Target, small ribosomal subunit protein uS8 from Buchnera aphidicola subsp. Cinara cedri: MSMQDPIADMITCIRNGQFSNKIFVIVPFSRLKENIVKVLKFEGYIINYKIKKNNNKVLKIFLKYFNGKSVIENIKRISRPSLRRYCNKRNLPIVMNNLGIAIISTSRGVMTDRIAREKGLGGEIICYVD

Starting binder, a 120-residue nanobody, numbered sequentially like the target: EVQLAESGGGLVEPGGSLRLSCAASGRTSSIFLMGWGRQAPGKQRELVATISRGGITAYVDSVKGRFTISRDNAKNTVYLQMNSLKPEDTAVYYCNADDDSPSEDDDESWGQGTQVTVSS

A model of the two together, with the target as the first chain:
Amino acid sequence: MSMQDPIADMITCIRNGQFSNKIFVIVPFSRLKENIVKVLKFEGYIINYKIKKNNNKVLKIFLKYFNGKSVIENIKRISRPSLRRYCNKRNLPIVMNNLGIAIISTSRGVMTDRIAREKGLGGEIICYVD
Amino acid sequence: EVQLAESGGGLVEPGGSLRLSCAASGRTSSIFLMGWGRQAPGKQRELVATISRGGITAYVDSVKGRFTISRDNAKNTVYLQMNSLKPEDTAVYYCNADDDSPSEDDDESWGQGTQVTVSS
């Protein structure tokens, strides 16, 4: 049983890619992964992403650096299959005094803690990014 | 829809320098990233340097500090300044453009390549 947490695997791939100063990383595609990287792109943590359909559908993620340092300083998986982590609209997380973000899976889609707060939504806490 | 024209390759001694150019033409308005890849004999093509529309650069470790990518937006041209060249830099260098088209059907474009040979 490999890949029991594909989101954690993507996060590790991004982290390892940044340590190796890679221009991009490639992970197996899923709709949830795409929605997460859309948030990362919109918030300025990655340059862009692309979906490729060669043999298998993959997600190509272009990593972002500034002055030789990765723009993502920390990215941490919060909810895991073995222990899901949720919040409601009243206890949405605040990451690094709002200098970072939490990515939340809500009934209205994947979004940041700020957007979830504006919409009055809770959900599953996917990861923290700063 | 995007055509890429490379120039500037050649033979150079170790420690020498070359400057590659790539002019993009055609449907260039959707390009979000341009860059340079290289393919040494018997190896897979690898991207070595990229520059975004906004000027954000990235480099692989093997060329960081020696190669500099730059862009002239008015001419739709990207340059690769290669300094302190080593024999292991010998490869065909290809210009690359990646566009911001719909996610599942995007095409990237590669030029025809220019040979760079570093030998004494």
């Amino acid at each position: 049983m490999s890949m029991q947490d594909p989101i954690a695997d993507m996060i590790t791939c991004i982290r390892n890619g940044q340590f190796s100063n890679k221009i991009f990383v490639i992970v197996p595609f899923s709709r949830l992964k795409e929605n997460i990287v859309k948030v990362l792109k919109f918030e300025g943590y990655i340059i862009n992403y692309k979906i490729k359909k060669n043999n298998n559908k993959v997600l190509k993620i272009f990593l972002k650096y500034f002055n030789g340092k990765s723009v993502i300083e920390n990215i941490k998986r919060i909810s895991r299959p073995s222990l899901r982590r949720y919040c409601n609209k009243r206890n949405l997380p605040i990451v690094m005094n709002n200098l970072g973000i939490a990515i939340i899976s809500t009934s209205r889609g994947v979004m940041t803690d700020r957007i979830a707060r504006e919409k009055g939504l809770g959900g599953e806490i996917i990861c923290y990014v700063d | 829809e995007v055509q890429l024209a490379e120039s500037g390759g050649g033979l150079v001694e170790p420690g020498g320098s070359l400057r590659l150019s790539c002019a993009a033409s055609g449907r260039t308005s959707s390009i979000f990233l341009m860059g340079w890849g290289r393919q040494a004999p018997g190896k897979q093509r690898e991207l070595v340097a990229t520059i975004s529309r906004g000027g954000i650069t990235a480099y692989v470790d093997s060329v960081k500090g020696r190669f500099t990518i730059s862009r002239d937006n008015a001419k739709n041209t990207v340059y690769l300044q290669m300094n302190s060249l080593k024999p292991e830099d010998t490869a065909v260098y290809y210009c690359n453009a990646d566009d911001d088209s719909p996610s599942e059907d995007d095409d990237e474009s590669w030029g025809q390549g220019t040979q760079v040979t570093v030998s004494s």

The site spans target strands carrying F24, I47 to K52, K60 and F62, loop residues N21, I23, K64 to F66 and G68, and helical S20 and K41. The nanobody's CDR1 lies against target I47, N48 and F62, its framework and CDR2 meet target N21, I23 and F24, and its acidic CDR3 pairs with target lysines.

All structures and binding effects described here are computed, not measured. Each candidate makes replacements in the incumbent, the best binder so far, and is compared with it.

The first candidate is F32→D/D99→Q. In CDR1, F32 rests against target I47, N48 and F62, while D99 in CDR3 holds target K50 through a salt bridge and a backbone hydrogen bond. The pair is expected to reduce affinity. No reliable binding pose emerges. Placing a charge beside nonpolar groups could be costly, as could losing the salt bridge.

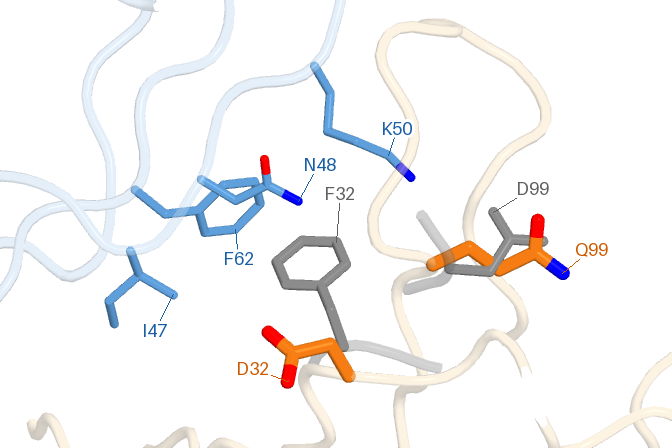
F32→D/D99→Q overlaid on the incumbent's pose near target I47, N48, K50 and F62, with old side chains gray, new ones orange and target residues blue. These views use one predicted model apiece and draw its polar contacts as dashes; the text follows the consensus of the predictions, so the two can differ.

In L33→D/D100→W, the CDR1 leucine starts against target F62, and the CDR3 aspartate forms a salt bridge with target K41 and a hydrogen bond with N48. The change is predicted to be harmful. The pose becomes uncertain, plausibly because aspartate suits an aromatic neighbor poorly and tryptophan cannot supply an ion pair.

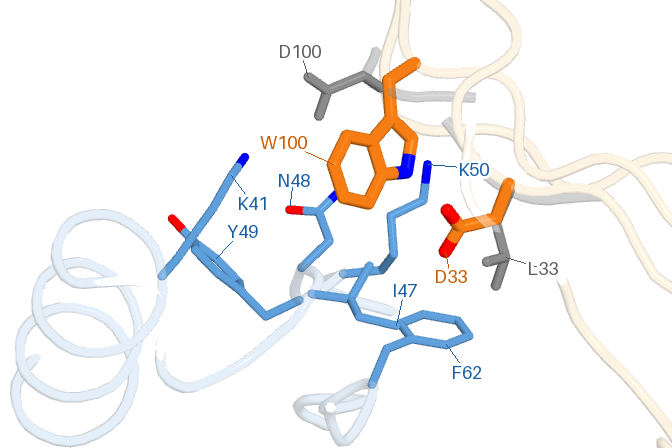
L33→D/D100→W overlaid on the incumbent's pose near target K41, N48 and F62.

I56→L/S101→Y alters marginal contacts: I56 in CDR2 grazes target K64 and Y65, and S101 in CDR3 grazes target K50. These replacements are predicted to be harmless but no improvement, and are not kept. L56 settles against target K64 and F66, Y101 finds no steady partner, and binder E104 leaves target I51. Gains and losses may cancel.

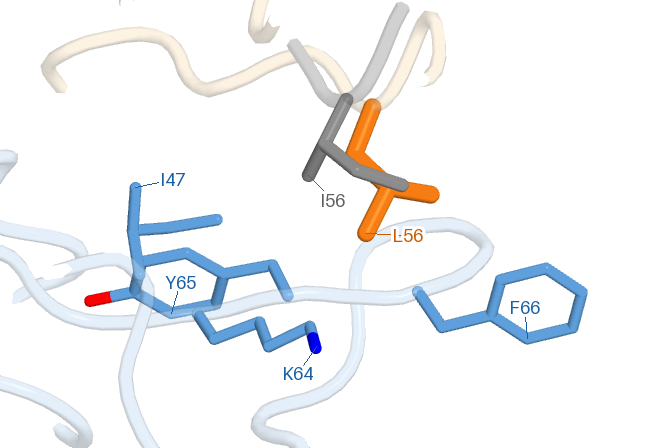
I56→L beside target I47, K64, Y65 and F66.

A58→R/D99→A replaces a CDR2 alanine at the edge of target I23 and Y65, along with the aspartate paired with target K50. Affinity is expected to fall. The binder cannot be placed with confidence. Arginine may be too large for the space, although the missing charge could also contribute.

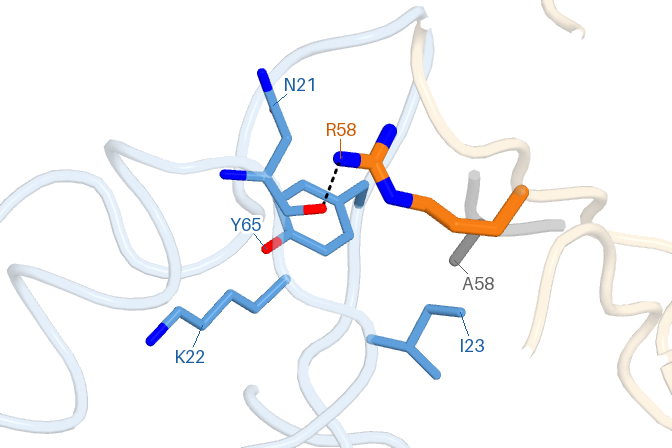
A58→R near target N21, K22, I23 and Y65.

With D100→G/S101→D, an acid moves along CDR3, from the position serving target K41 and N48 to one just reaching target K50. The prediction is a harmful effect. Although net charge is preserved, the pose is unresolved, which suggests that the acid's placement matters or that glycine loosens the loop.

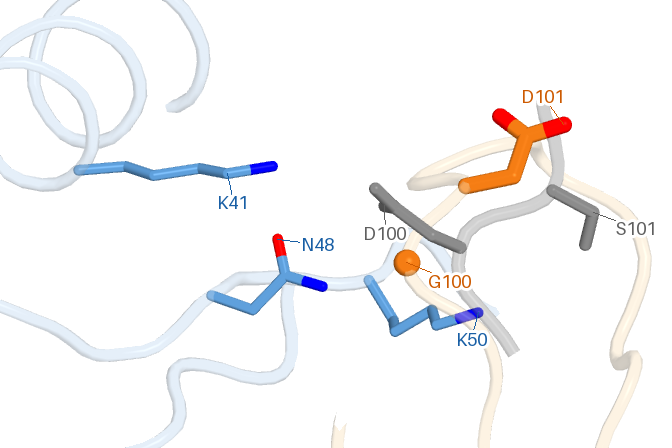
D100→G/S101→D near target K41, N48 and K50.

D100→W/S101→H/E104→R changes the same positions and also CDR3's E104, which lies against target I51 and K53 and forms salt bridges with K53 and K57. Together they are expected to reduce affinity. No dependable complex results. Removing acids and adding arginine probably works against this lysine-rich surface.

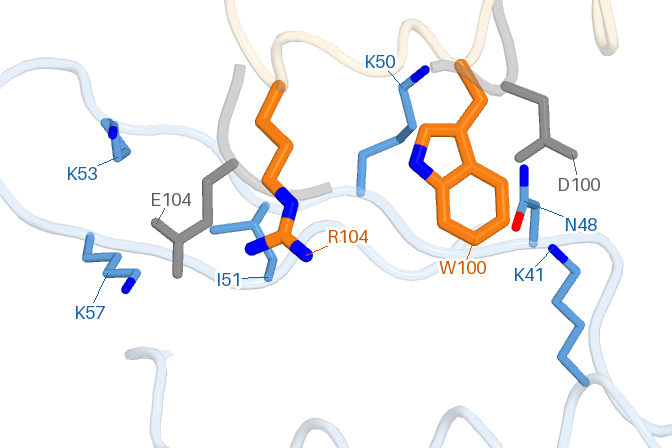
D100→W and E104→R overlaid on the incumbent's pose near target K41, N48, K53 and K57.

In S52→K/S101→A, the CDR2 serine has no steady target contact, and the CDR3 serine only brushes target K50. This candidate is predicted to be harmful. Its pose is uncertain, and the old contacts do not explain why, though a long cation may be hard to accommodate at 52.

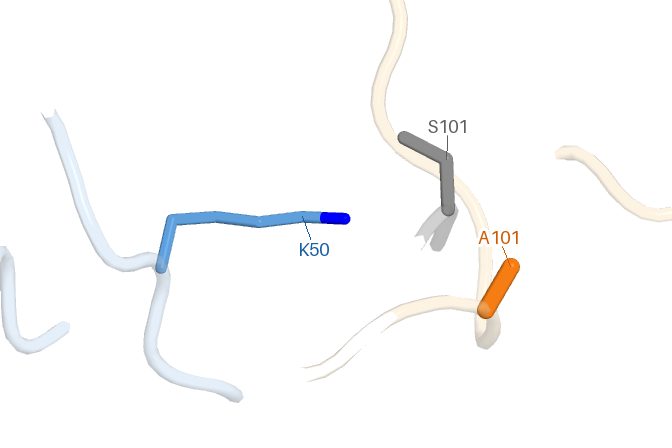
S101→A beside target K50.

F32→L/D105→E trims the ring lying against target I47, N48 and F62 and lengthens a CDR3 acid with no regular partner. Lower affinity is expected. The prediction settles on no clear pose. Leucine may not reproduce the ring's flat surface, but its effect cannot be separated from the glutamate's.

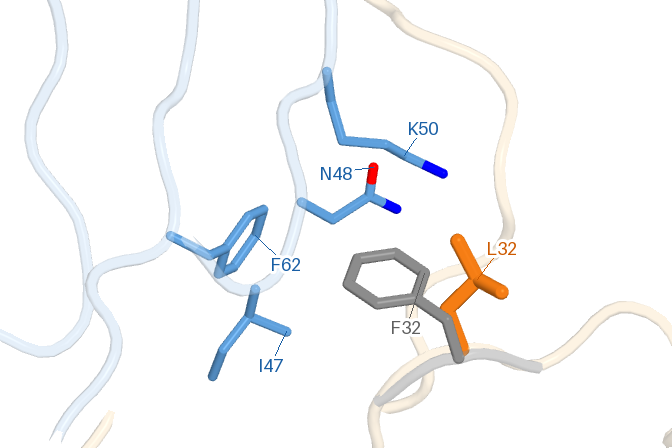
F32→L overlaid on the incumbent's pose near target I47, N48, K50 and F62.

I56→F/T57→I changes adjacent CDR2 residues, of which I56 skims target K64 and Y65 and T57 makes no steady contact. The pair is expected to enhance affinity greatly, and this candidate becomes the incumbent. F56 lies against target I47, K64 and F66, while I57 just reaches Y65. Binder S52 now meets target I47, and the binder's own K64 hydrogen-bonds to the backbone of target G68, although binder E108 loses its salt bridge to target K52. The ring probably covers this patch more fully than isoleucine or leucine, but the credit belongs to the pair.

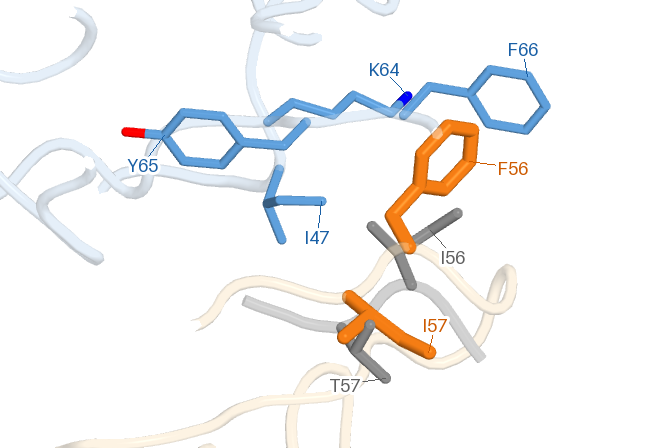
I56→F/T57→I beside target I47, K64, Y65 and F66.

Y59→W/D105→F enlarges a CDR2 residue that lightly touches target N21 and replaces the unpartnered CDR3 acid. The result is predicted to be very harmful. W59 still only brushes target N21, and F105 only brushes I51. Binder V60 loses target I23, and the hydrogen bond to target G68 disappears. The added bulk may displace the neighboring framework while burying little itself.

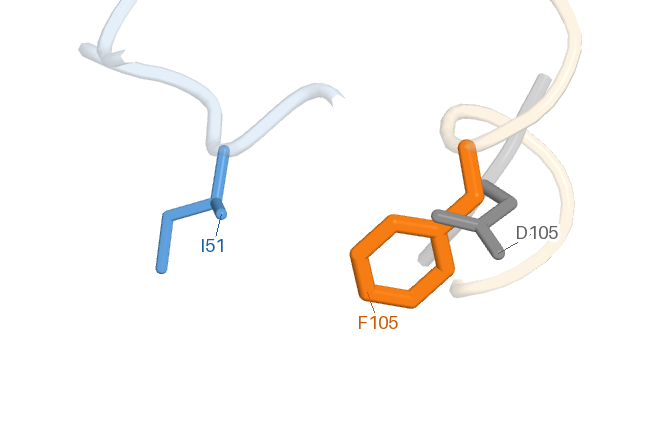
D105→F beside target I51.

L33→I/Y59→S/D100→E involves the leucine on target F62, the tyrosine near target N21, and the aspartate engaging target K41 and N48. The combination is predicted to be helpful and becomes the incumbent. I33 retains target F62, S59 stays marginal, and E100 only lightly touches target K41 and N48. Elsewhere, salt bridges appear between binder E104 and target K53 and between binder D107 and target K52. The benefit may come from CDR3 settling differently, with no single replacement identifiable as the cause.

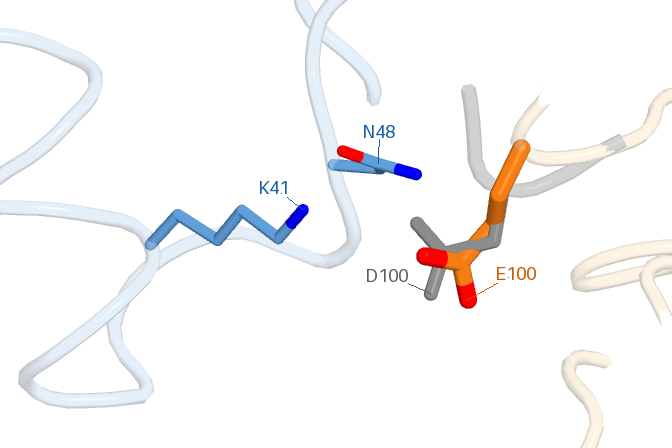
D100→E beside target K41 and N48.

F56→D/I57→T removes the ring resting on target I47, K64 and F66 and restores threonine at the margin of target Y65. A large loss of affinity is expected. D56 still contacts target I47 and K64 but not F66, T57 remains peripheral, and binder E104 loses its bridge to target K53. Even beside a lysine, nonpolar coverage seems to be worth more here than negative charge.

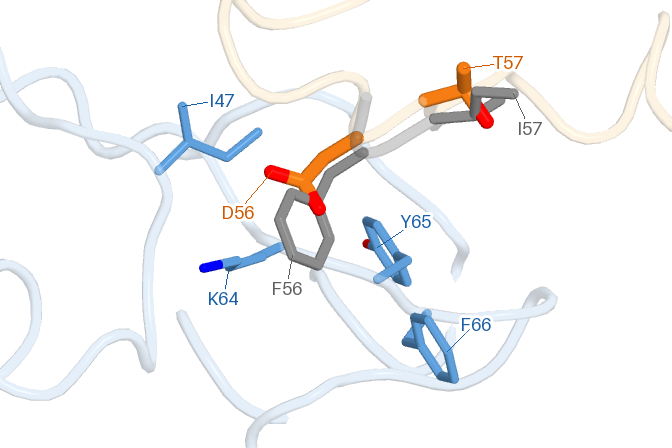
F56→D/I57→T beside target I47, K64, Y65 and F66.

In S52→Y/D106→E, the serine now sits against target I47, and the CDR3 aspartate has a backbone hydrogen bond with target K52. The pair is predicted to be severely harmful. No trustworthy pose remains. Tyrosine, like lysine earlier, may overfill the space at 52, though neither is tested alone.

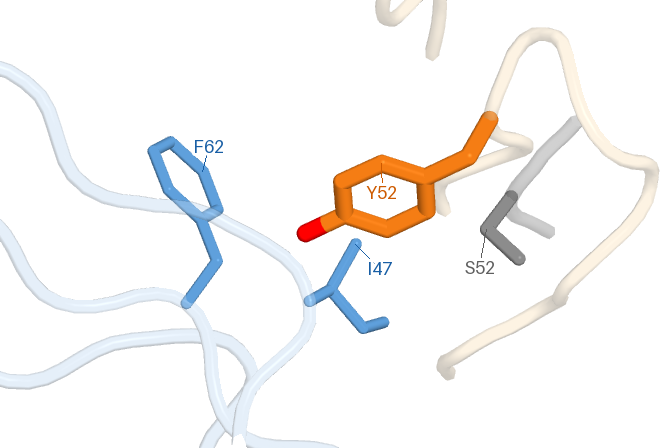
S52→Y near target I47 and F62.

I31→L/D99→G changes a CDR1 residue with no steady contact and an aspartate that by now holds target K50 only through a backbone hydrogen bond. It is expected to enhance affinity, and both replacements enter the incumbent. L31 stays off the target, and G99 keeps the hydrogen bond. Binder I33 gains target I47, and E100 gains contact with target K41 and a backbone hydrogen bond with N48, while F32 withdraws from target I47, K50 and F62. Glycine may allow a backbone shape that glutamine and alanine do not, although those were tried with other partners in an earlier design.

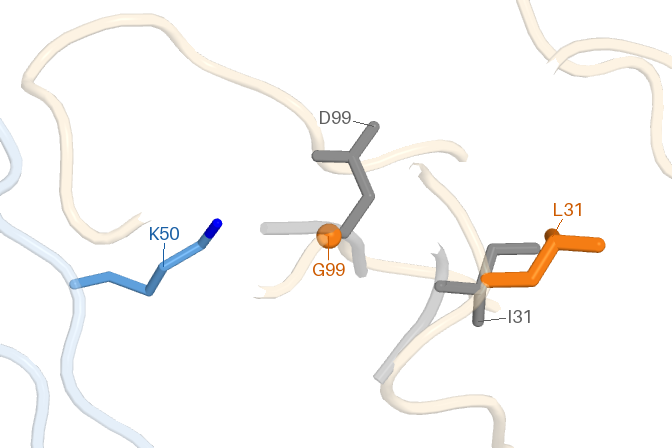
I31→L/D99→G shown with target K50.

S101→R/D107→E concerns CDR3 residues around target K50, which S101 holds by a backbone hydrogen bond and D107 merely grazes. Predicted affinity is essentially unchanged, so the incumbent stays. R101 preserves the hydrogen bond and E107 forms a salt bridge with target K50, but binder I33 loses target I47. An extra ion pair apparently need not bring a net gain.

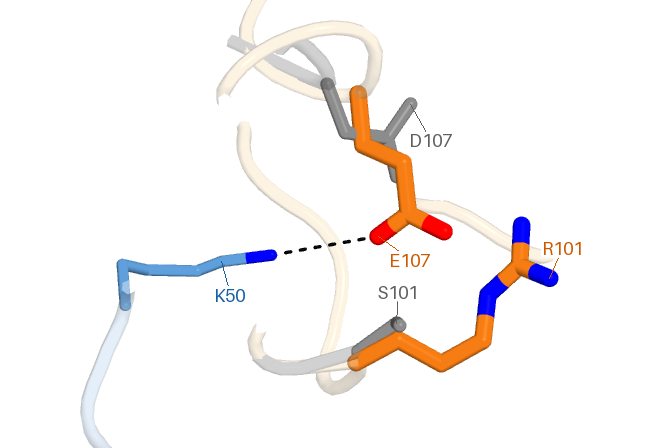
S101→R/D107→E beside target K50.

S101→G/D107→Y/E108→R takes those same residues together with E108, a CDR3 acid at the fringe of target K52 and K60. Affinity is expected to drop sharply. The binding mode is left undefined. Even loosely engaged acids may help offset the target's positive charge, and glycine could further unsettle the loop.

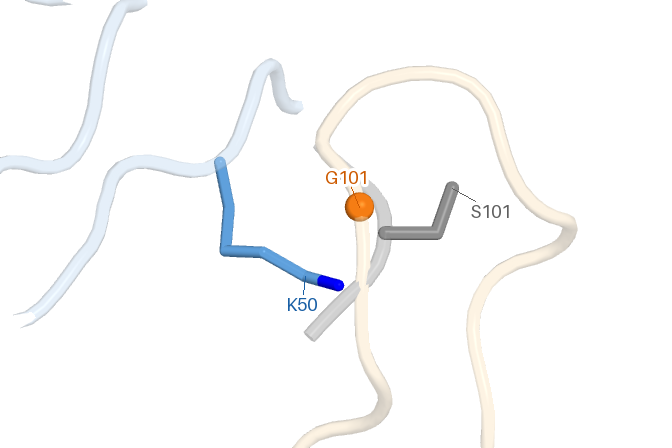
S101→G beside target K50.

A58→F/E104→D enlarges the alanine now nestled against target I23 and Y65 and shortens a glutamate that no longer has a steady contact. The predicted harm is large. No convincing pose is found. Since the charge is retained, crowding at 58 is the readier explanation.

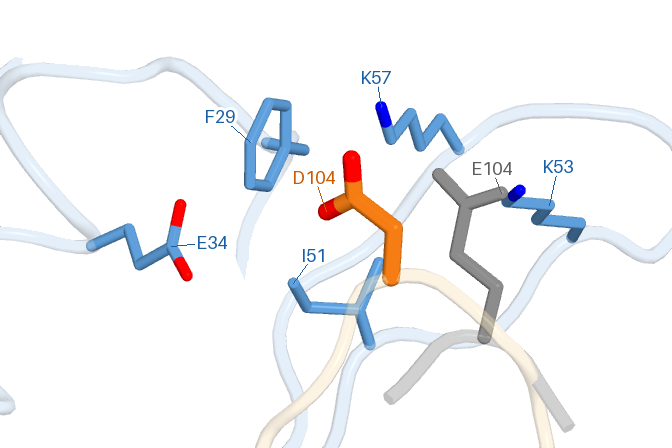
E104→D near target I51, K53 and K57.

A58→L/D98→E puts a branched side chain in the same spot by target I23 and Y65 and lengthens the CDR3 acid bridged to target K50. This is expected to reduce affinity greatly. The pose is again uncertain. Arginine, phenylalanine and leucine at 58 all accompany losses, suggesting limited room, though altered salt-bridge geometry may also matter here.

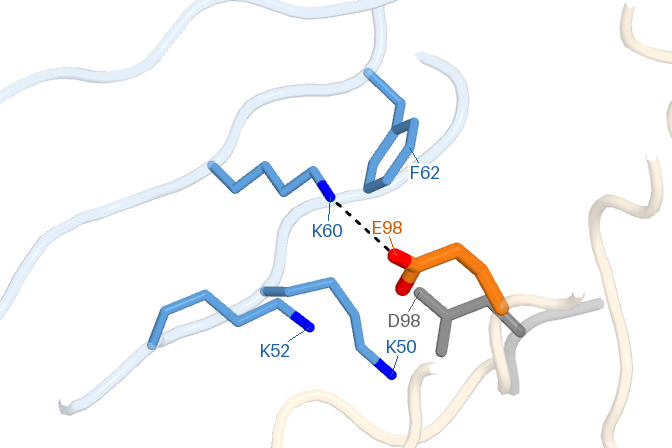
D98→E near target K50, K52, K60 and F62.

The best design overall carries I31→L/L33→I/I56→F/T57→I/Y59→S/D99→G/D100→E. Its interface is modelled with confidence, and it is predicted to bind far better than the starting nanobody.

Final binder: EVQLAESGGGLVEPGGSLRLSCAASGRTSSLFIMGWGRQAPGKQRELVATISRGGFIASVDSVKGRFTISRDNAKNTVYLQMNSLKPEDTAVYYCNADGESPSEDDDESWGQGTQVTVSS

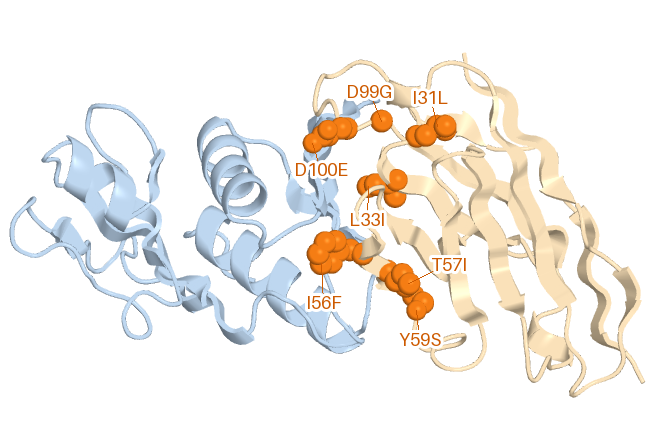
The final complex, with the target pale blue, the binder pale orange and side chains that differ from the start as orange spheres.

For this target, the predictions favor nonpolar coverage beside an acidic loop. Binder F56, introduced with I57, covers target I47, K64 and F66. Binder I33 meets target I47 and F62, and F32 rests on N48. Small residues suit binder positions 52 and 58, which face target I47 and the I23 and Y65 surface, respectively. Binder L47, T50 and V60 gather around target I23, while D61 hydrogen-bonds to target N21.

In CDR3, the favored acids are D98 for target K50 and E100 for target K41. Backbone hydrogen bonds tie binder residues 99 to 102 to the target strand at N48, K50 and I51, with glycine suiting 99 and P102 resting on target Y49. Because every replacement is tested in company, these preferences remain inferences. The predictions argue against aspartate at 32, 33 or 56, bulk at 52, 58 or 59, loss of the acid at 100, and trading CDR3 acids for aromatic or basic residues.